Changing a nanobody against a helix-turn-helix protein from Nostocales

Target, a helix-turn-helix domain-containing protein from Nostocales: MKLNSLGYSARPTLDNYSCQEIAQVLQLNFSTVTRWVKRGWLKATRRSARHYQIRRWHLKQFFENPPQSIKKRIAALDTEAINYLLGRKA

Starting nanobody, numbered sequentially along the chain: QVQLVESGGGLVQAGDSLRLSCAASGRTRILYAMAWFRQAPGKEREFVAAINWNDGTTYYADSVRGRFTISKDNAKNTVNLRMNSLKSEDTAIYYCAAHLLPARRSVSRPDEYDYWGQGTQVTVSS

A model of the two together, with the target as the first chain:
């Protein structure tokens, strides 16, 4: 069932995201997110030359165990935006 | 994390104009787009209009194109729907909706939207 508790059809929790979608929700440049993928920090499936599909599970692993070089940057990200991407409800 | 509240509904006569407003509050800085949908009794919820925050691009259902105008006020995080030349078939509950991601299929699909308001009734009598 796709309806929320109010009886309206709301967007379901997504299983995967594009780099652009992640950048939009986190309010980052697209290039920042693609760099995470290209450096192998954020696991992704390549769909084309510049288009990656990132499973929600891999995004979770990345946020929970970020590389040391960006640990402070990840810790400063908007927690509610991360929760949205991960399908975590308050 | 975002709340939407519609206002401006009411009873009007055919040919009249009416302006709906939708106020967004909470973590509105991450909104991508807002839209209006409507639902008449016994019918499925149908798309009316949408507007993207970043470039102001607007979308309209064919049944309202030329009569309705969607606009935004970034300073107030509000979206307005100006409805001109109202017809009896415009009678419905009007819902405001918002989403954080670009549409994957279509802006006209309700399952593209993360947040919904409570609705405001518009009734157009002959």
């Amino acid at each position: 069932m796709k309806l929320n508790s109010l009886g309206y059809s709301a967007r379901p929790t997504l299983d995967n995201y594009s780099c652009q979608e992640i950048a939009q929700v986190l309010q980052l440049n697209f290039s920042t997110v693609t760099r995470w993928v290209k450096r192998g920090w954020l696991k992704a499936t390549r769909r084309s030359a510049r288009h990656y599909q990132i499973r929600r599970w891999h995004l979770k692993q990345f946020f929970e165990n970020p590389p040391q070089s960006i640990k402070k940057r990840i810790a400063a990200l908007d927690t509610e935006a991360i929760n949205y991407l991960l399908g975590r409800k308050a | 994390q975002v709340q939407l509240v519609e206002s401006g509904g009411g009873l009007v006569q055919a040919g009249d104009s009416l302006r709906l407003s939708c106020a967004a509050s909470g973590r509105t800085r991450i909104l991508y787009a807002m839209a209006w949908f409507r639902q008449a009794p016994g019918k499925e919820r149908e798309f009316v209009a949408a507007i993207n925050w970043n470039d102001g691009t607007t979308y309209y259902a064919d049944s309202v194109r030329g009569r309705f105008t969607i606009s935004k006020d970034n300073a107030k995080n509000t979206v307005n729907l100006r409805m001109n030349s109202l017809k009896s078939e415009d009678t419905a509950i009007y819902y405001c909706a918002a989403h954080l991601l670009p549409a994957r299929r279509s802006v006209s699909r309700p399952d593209e939207y993360d947040y919904w308001g409570q609705g405001t009734q518009v009734t157009v009598s002959s």

All structures and binding outcomes here are predictions from modeled complexes, not measurements.

Step 1. Binding with H99R, in the binder's CDR3, was predicted to improve greatly. H99 had made no steady contact with the target, and the longer arginine only grazed target R11. Since both side chains are positively charged, that contact did not explain the gain. H99R was carried forward.

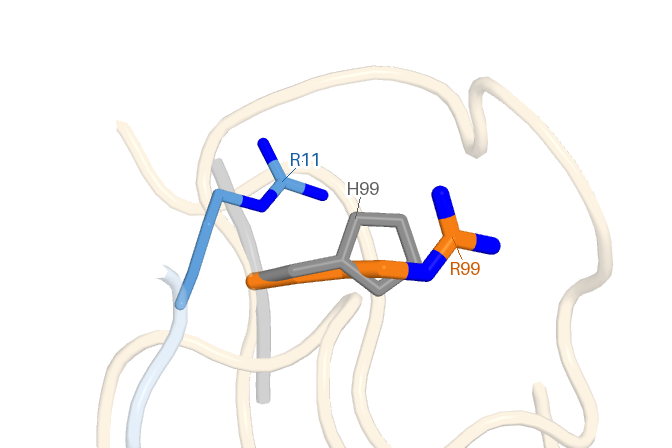
H99R beside target R11, with the old side chain in gray, the new one in orange and target residues in blue. These views use one predicted model apiece and draw its polar contacts as dashes; the text goes by what most predictions agree on, which may be fewer bonds.

Step 2. With R104L, in CDR3, the binder was predicted to hold the target much less firmly. R104 had packed against target L14, hydrogen-bonded to the backbone of N16 and formed a salt bridge with E21. The variant could not be docked reliably. Leucine can supply packing but neither polar interaction, so the charged end of arginine probably mattered. R104 stayed.

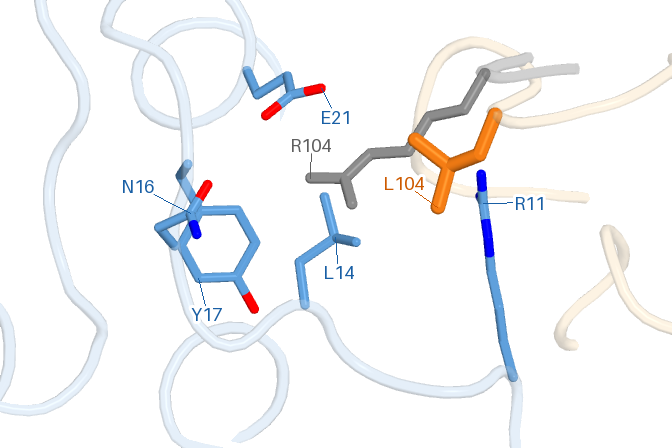
R104L with target R11, L14, N16, Y17 and E21.

Step 3. The sequence containing the CDR3 change E112H was predicted to bind far more loosely. E112 had engaged target R11 through a backbone hydrogen bond and a salt bridge, whereas the histidine variant had no dependable placement. Losing the negative charge opposite an arginine was a plausible cause, and the change was dropped.

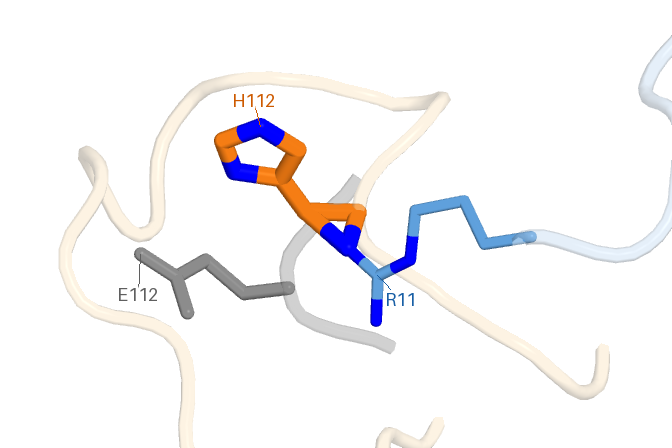
E112H with target R11.

Step 4. The predicted consequence of Y113R/D114S, both in CDR3, was greatly weakened binding. Y113 had shared a backbone-to-backbone hydrogen bond with target R11, while D114 had packed against R11 and Y84 and hydrogen-bonded to Y84. No convincing complex emerged. Adding a positive charge and removing a negative one near R11 may have been unfavorable, though the effects could not be separated. Neither change was kept.

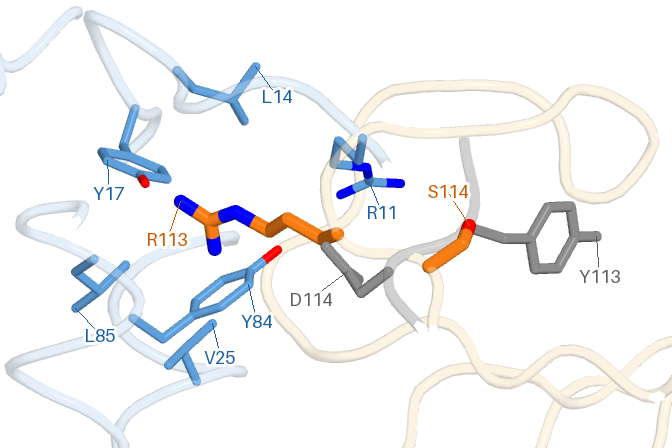
Y113R/D114S laid onto the earlier design's pose, with target residues including R11, Y17 and Y84.

Step 5. Under E112D, in CDR3, predicted binding was far worse. Aspartate kept the charge with which E112 had paired with target R11, yet the variant's position on the target was uncertain. Taken with step 3, this suggested that the site needed glutamate's reach as well as its charge, since aspartate is one carbon shorter. E112 stayed.

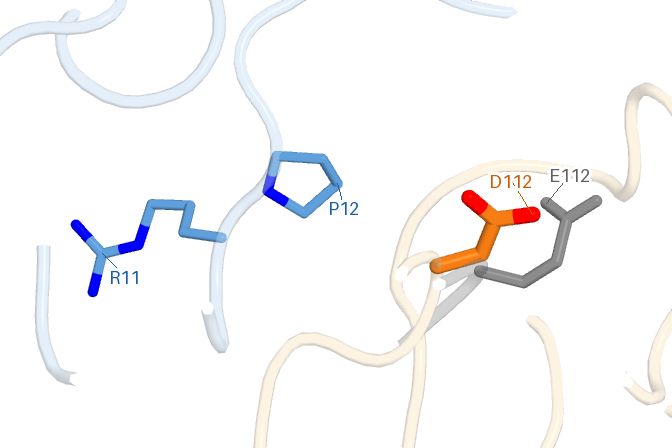
E112D with target R11 and P12.

Step 6. The binder bearing R29K/D114G was predicted to engage the target much less tightly than the best design so far. In CDR1, R29 had made a backbone hydrogen bond with target Q27, packed against Q27 and D78, and formed a salt bridge with D78. Lysine kept the charge but not arginine's broad, flat tip, while glycine removed the CDR3 side chain that had met target R11 and Y84. Either could have accounted for the lack of a reliable model, and both were discarded.

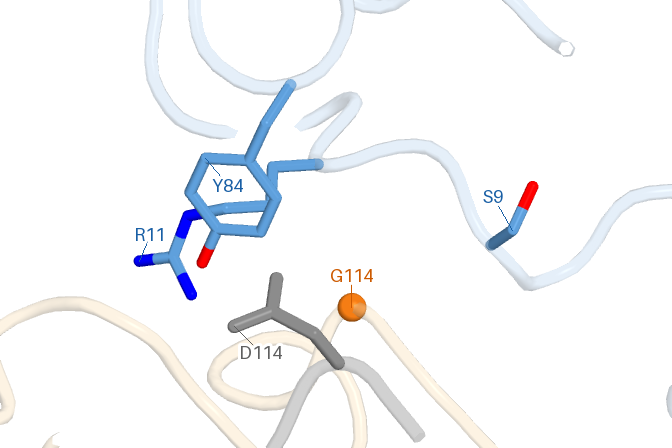
D114G with target S9, R11 and Y84.

Step 7. Binding with Y115F, at the end of CDR3, was predicted to hold about level. Y115 had only brushed target Y84, and phenylalanine made no lasting contact. The tyrosine hydroxyl therefore seemed to contribute little. With no clear gain, Y115 was retained.

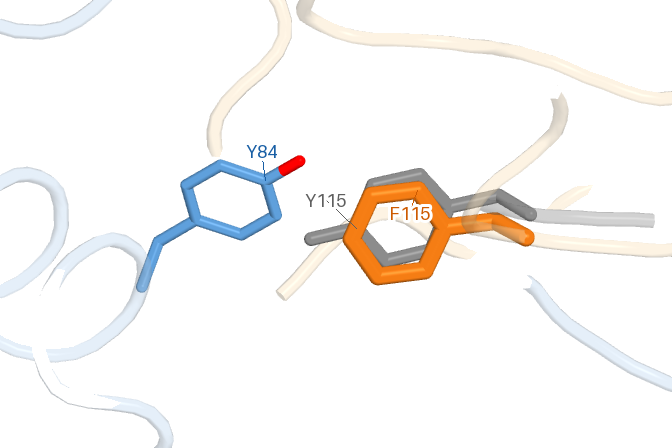
Y115F with target Y84.

Step 8. With P110W/D111I, in CDR3, the binder was expected to hold the target far less firmly. P110 had had no steady contact, and D111 had lightly touched target R11 and P12. The variant found no trustworthy binding position. Those sparse contacts explained little, although replacing a rigid proline and an acid with bulky hydrophobic residues may have reshaped the loop leading to binder E112. The pair was dropped.

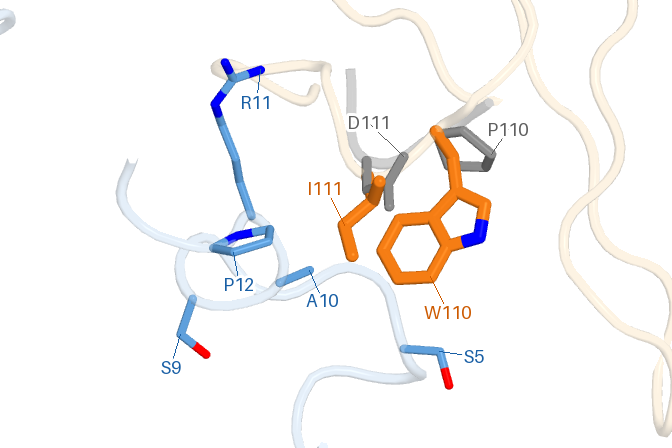
P110W/D111I with target residues including S9, A10, R11 and P12.

Step 9. The sequence containing L101G, in CDR3, was predicted to bind much more loosely. L101 had packed against target R11 and E21, whose side chains offer nonpolar stretches despite their charged ends. The glycine variant could not be placed with confidence. Removing leucine probably left a gap and made the loop more flexible, so L101 stayed.

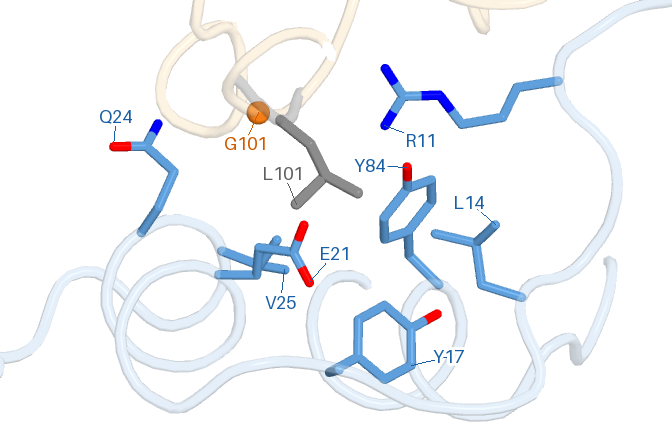
L101G laid onto the earlier design's pose, with target residues including R11, Y17, E21 and Y84.

Step 10. The predicted consequence of R29D, in CDR1, was sharply weakened binding. R29 had lain against target Q27 and formed a salt bridge with D78, and the variant gave no credible complex. Aspartate was too short to reproduce that packing and would likely have repelled D78. The arginine was kept.

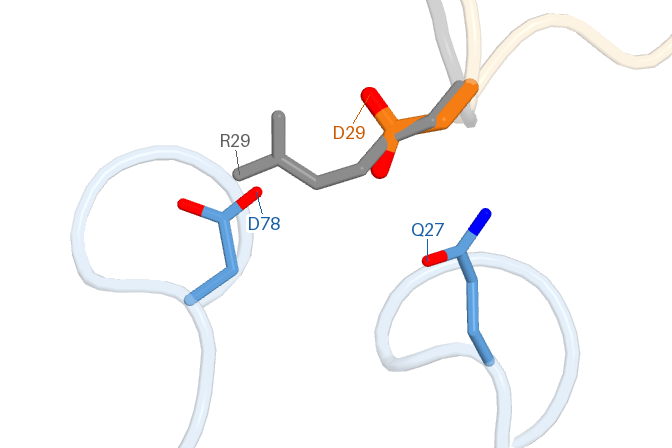
R29D laid onto the earlier design's pose, with target Q27 and D78.

Step 11. Under Y113W/D114I, in CDR3, predicted binding was much worse. The binder sat differently on the target. W113 made no steady contact, so the backbone hydrogen bond to target R11 was gone. I114 packed against target V25, E80 and Y84, but lacked aspartate's hydrogen bond to Y84. The new packing apparently did not make up for the lost arrangement, and neither change was adopted.

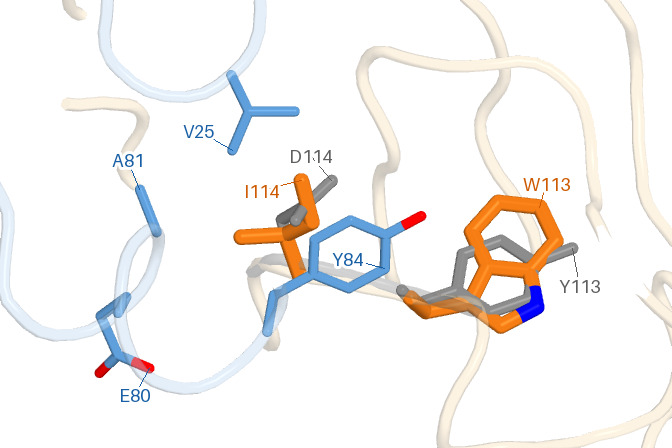
Y113W/D114I with the old binder laid onto the new pose, showing target V25, E80, A81 and Y84.

Step 12. The binder bearing L31V, in CDR1, was predicted to engage the target about as tightly as the best design so far. Leucine and valine both just grazed target Q24, consistent with a peripheral position that tolerated a smaller hydrophobic residue. L31 remained.

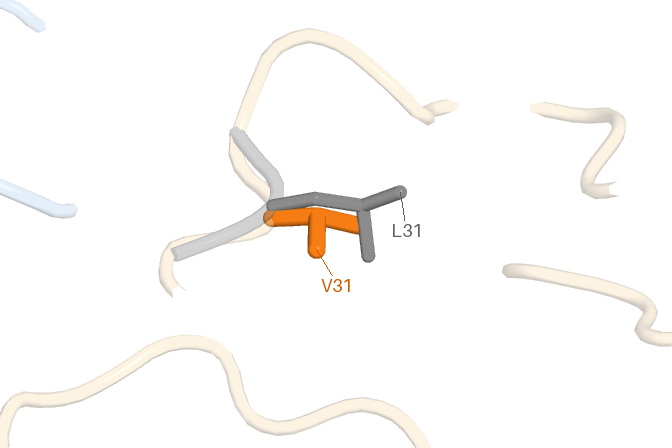
L31V, with no target residue close enough to be drawn.

Step 13. Binding with R29N/Y113D was predicted to worsen greatly. In CDR1, asparagine could not replace R29's salt bridge with target D78. In CDR3, aspartate displaced the large, uncharged residue whose backbone had bonded to target R11. The complex could not be modeled reliably, so the fate of that bond and each change's share of the loss were unknown. Both were set aside.

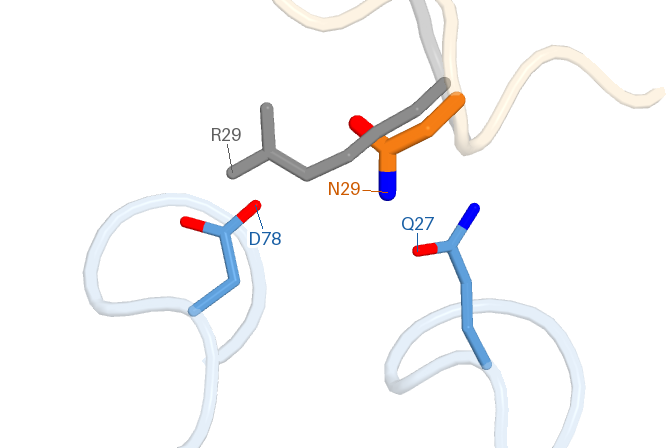
R29N laid onto the earlier design's pose, with target Q27 and D78.

Step 14. With D114F/Y115L, in CDR3, the binder was predicted to hold the target much less firmly, and no dependable pose was found. Phenylalanine put a bulky ring where D114 had fitted against target R11 and hydrogen-bonded to Y84. Y115 had only skimmed Y84, which made D114F the likelier cause, although leucine at 115 was not tested alone. The pair was dropped.

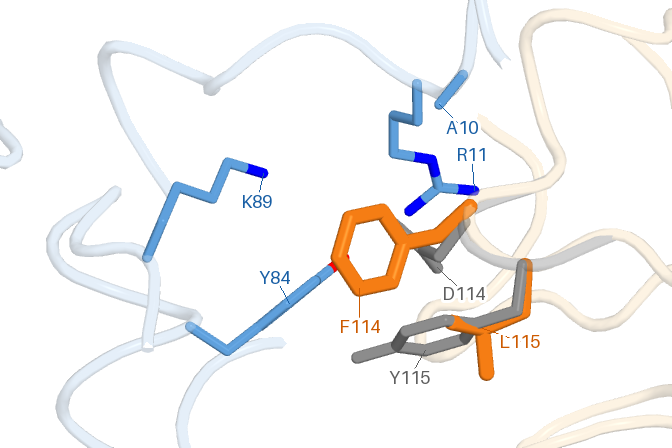
D114F/Y115L laid onto the earlier design's pose, with target A10, R11, Y84 and K89.

Step 15. The sequence containing R27N/A103P was predicted to bind more tightly. In CDR1, R27 had formed a salt bridge with target D78 and packed against E80, whereas N27 hydrogen-bonded to D78. In CDR3, neither alanine nor proline at 103 made steady contact, though proline may have stiffened the loop. Elsewhere, binder Q1 gained a backbone hydrogen bond with target E80 and binder L101 packed against Y17, while binder R99 came close to the like-charged R11. Neither change could be credited alone, and both were carried forward.

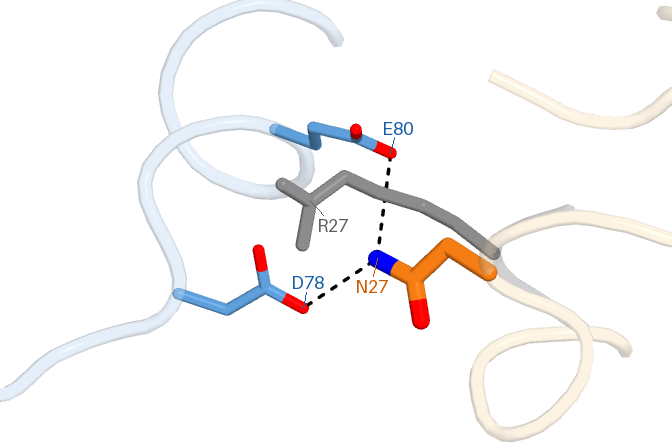
R27N with target D78 and E80.

Step 16. The predicted consequence of D114N, in CDR3, was greatly weakened binding. D114's packing and its hydrogen bond to target Y84 gave way to glancing contacts with S9, A10, R11 and Y84. Binder L101 also lost its packing against target R11, Y17 and Y84. Because asparagine is nearly the same size as aspartate, this single change suggested that the carboxylate helped seat the wider loop. D114 stayed.

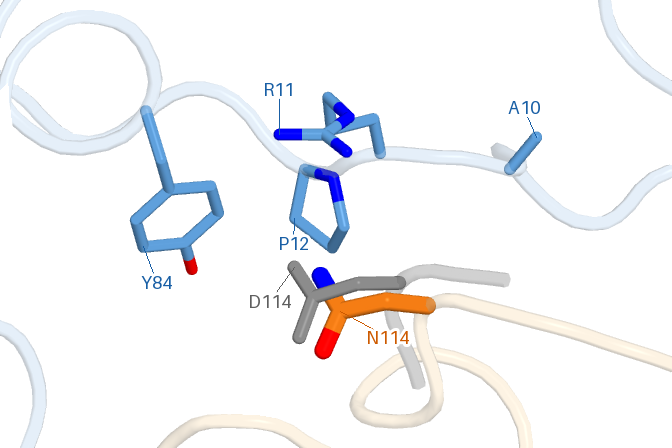
D114N with target A10, R11, P12 and Y84.

Step 17. Under L31I/Y113G, predicted binding was far worse, and the binder's placement was uncertain. L31, in CDR1, had only grazed target Q24 and had already tolerated valine. Glycine at 113 was thus the stronger suspect, as its flexibility could have loosened the CDR3 backbone that bonded to target R11. Neither change was kept.

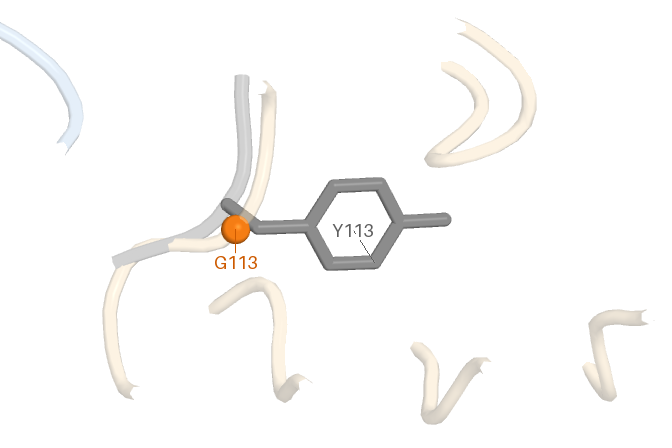
Y113G laid onto the earlier design's pose, with no target residue close enough to be drawn.

Step 18. The binder bearing L31M/Y113I was predicted to engage the target more tightly than the best design so far. M31, in CDR1, still only brushed target Q24, and I113, in CDR3, preserved the backbone-to-backbone hydrogen bond with R11. Binder framework residue R45 gained a backbone hydrogen bond with target Y8. Binder R99 no longer sat close to target R11, though binder L101 lost its packing on that residue. Branched isoleucine may have favored a suitable backbone shape, but its effect was not isolated from methionine's. Both changes were kept.

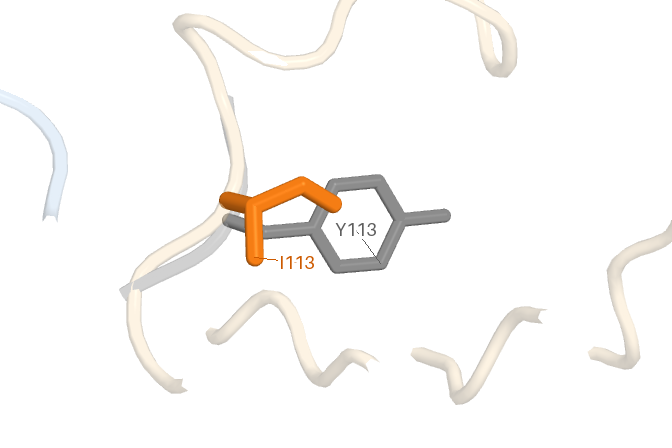
Y113I, with no target residue close enough to be drawn.

The best design overall carried R27N/L31M/H99R/A103P/Y113I. It had a confidently modeled interface and was predicted to bind far better than the starting nanobody.

Final sequence: QVQLVESGGGLVQAGDSLRLSCAASGNTRIMYAMAWFRQAPGKEREFVAAINWNDGTTYYADSVRGRFTISKDNAKNTVNLRMNSLKSEDTAIYYCAARLLPPRRSVSRPDEIDYWGQGTQVTVSS

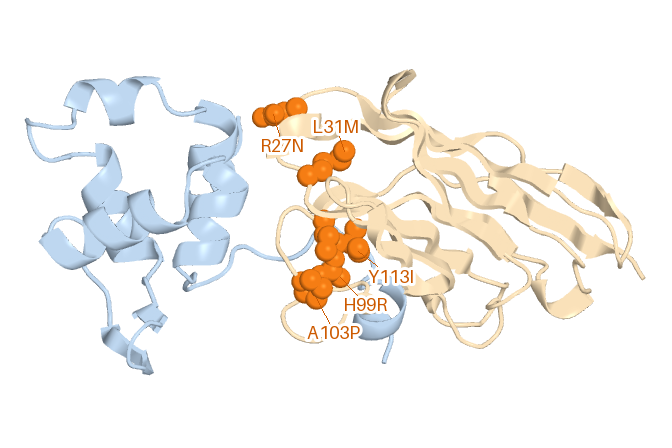
The whole final complex, with the target in pale blue, the binder in pale orange and side chains that differ from the start as orange spheres.

For this target, the predictions favored an interface carried mainly by CDR3. They favored aspartate at binder position 114 against target R11 and Y84, and glutamate at 112, which in the final model packed against R11 without its earlier salt bridge. Between them, position 113 bonded to R11 through its backbone and accepted tyrosine or isoleucine. Leucine suited 101, against target Y17, E21 and Y84, and arginine suited 104, reaching E21 and the backbone of N16. Arginine was also favored at 99, for reasons the contacts left unclear.

In CDR1, the models favored arginine at 29 for target Q27 and D78, while neutral asparagine at 27 could hydrogen-bond to D78 and E80. Binder Q1, Y32, R45, L100 and P110 added contacts that were never probed individually. Position 31 tolerated valine or methionine, and 115 tolerated phenylalanine. The predictions argued against reversing the charge at 29, removing it at 104, or stripping the side chain from 101. They also disfavored even conservative changes to the acids at 112 and 114, where close chemical resemblance was not enough.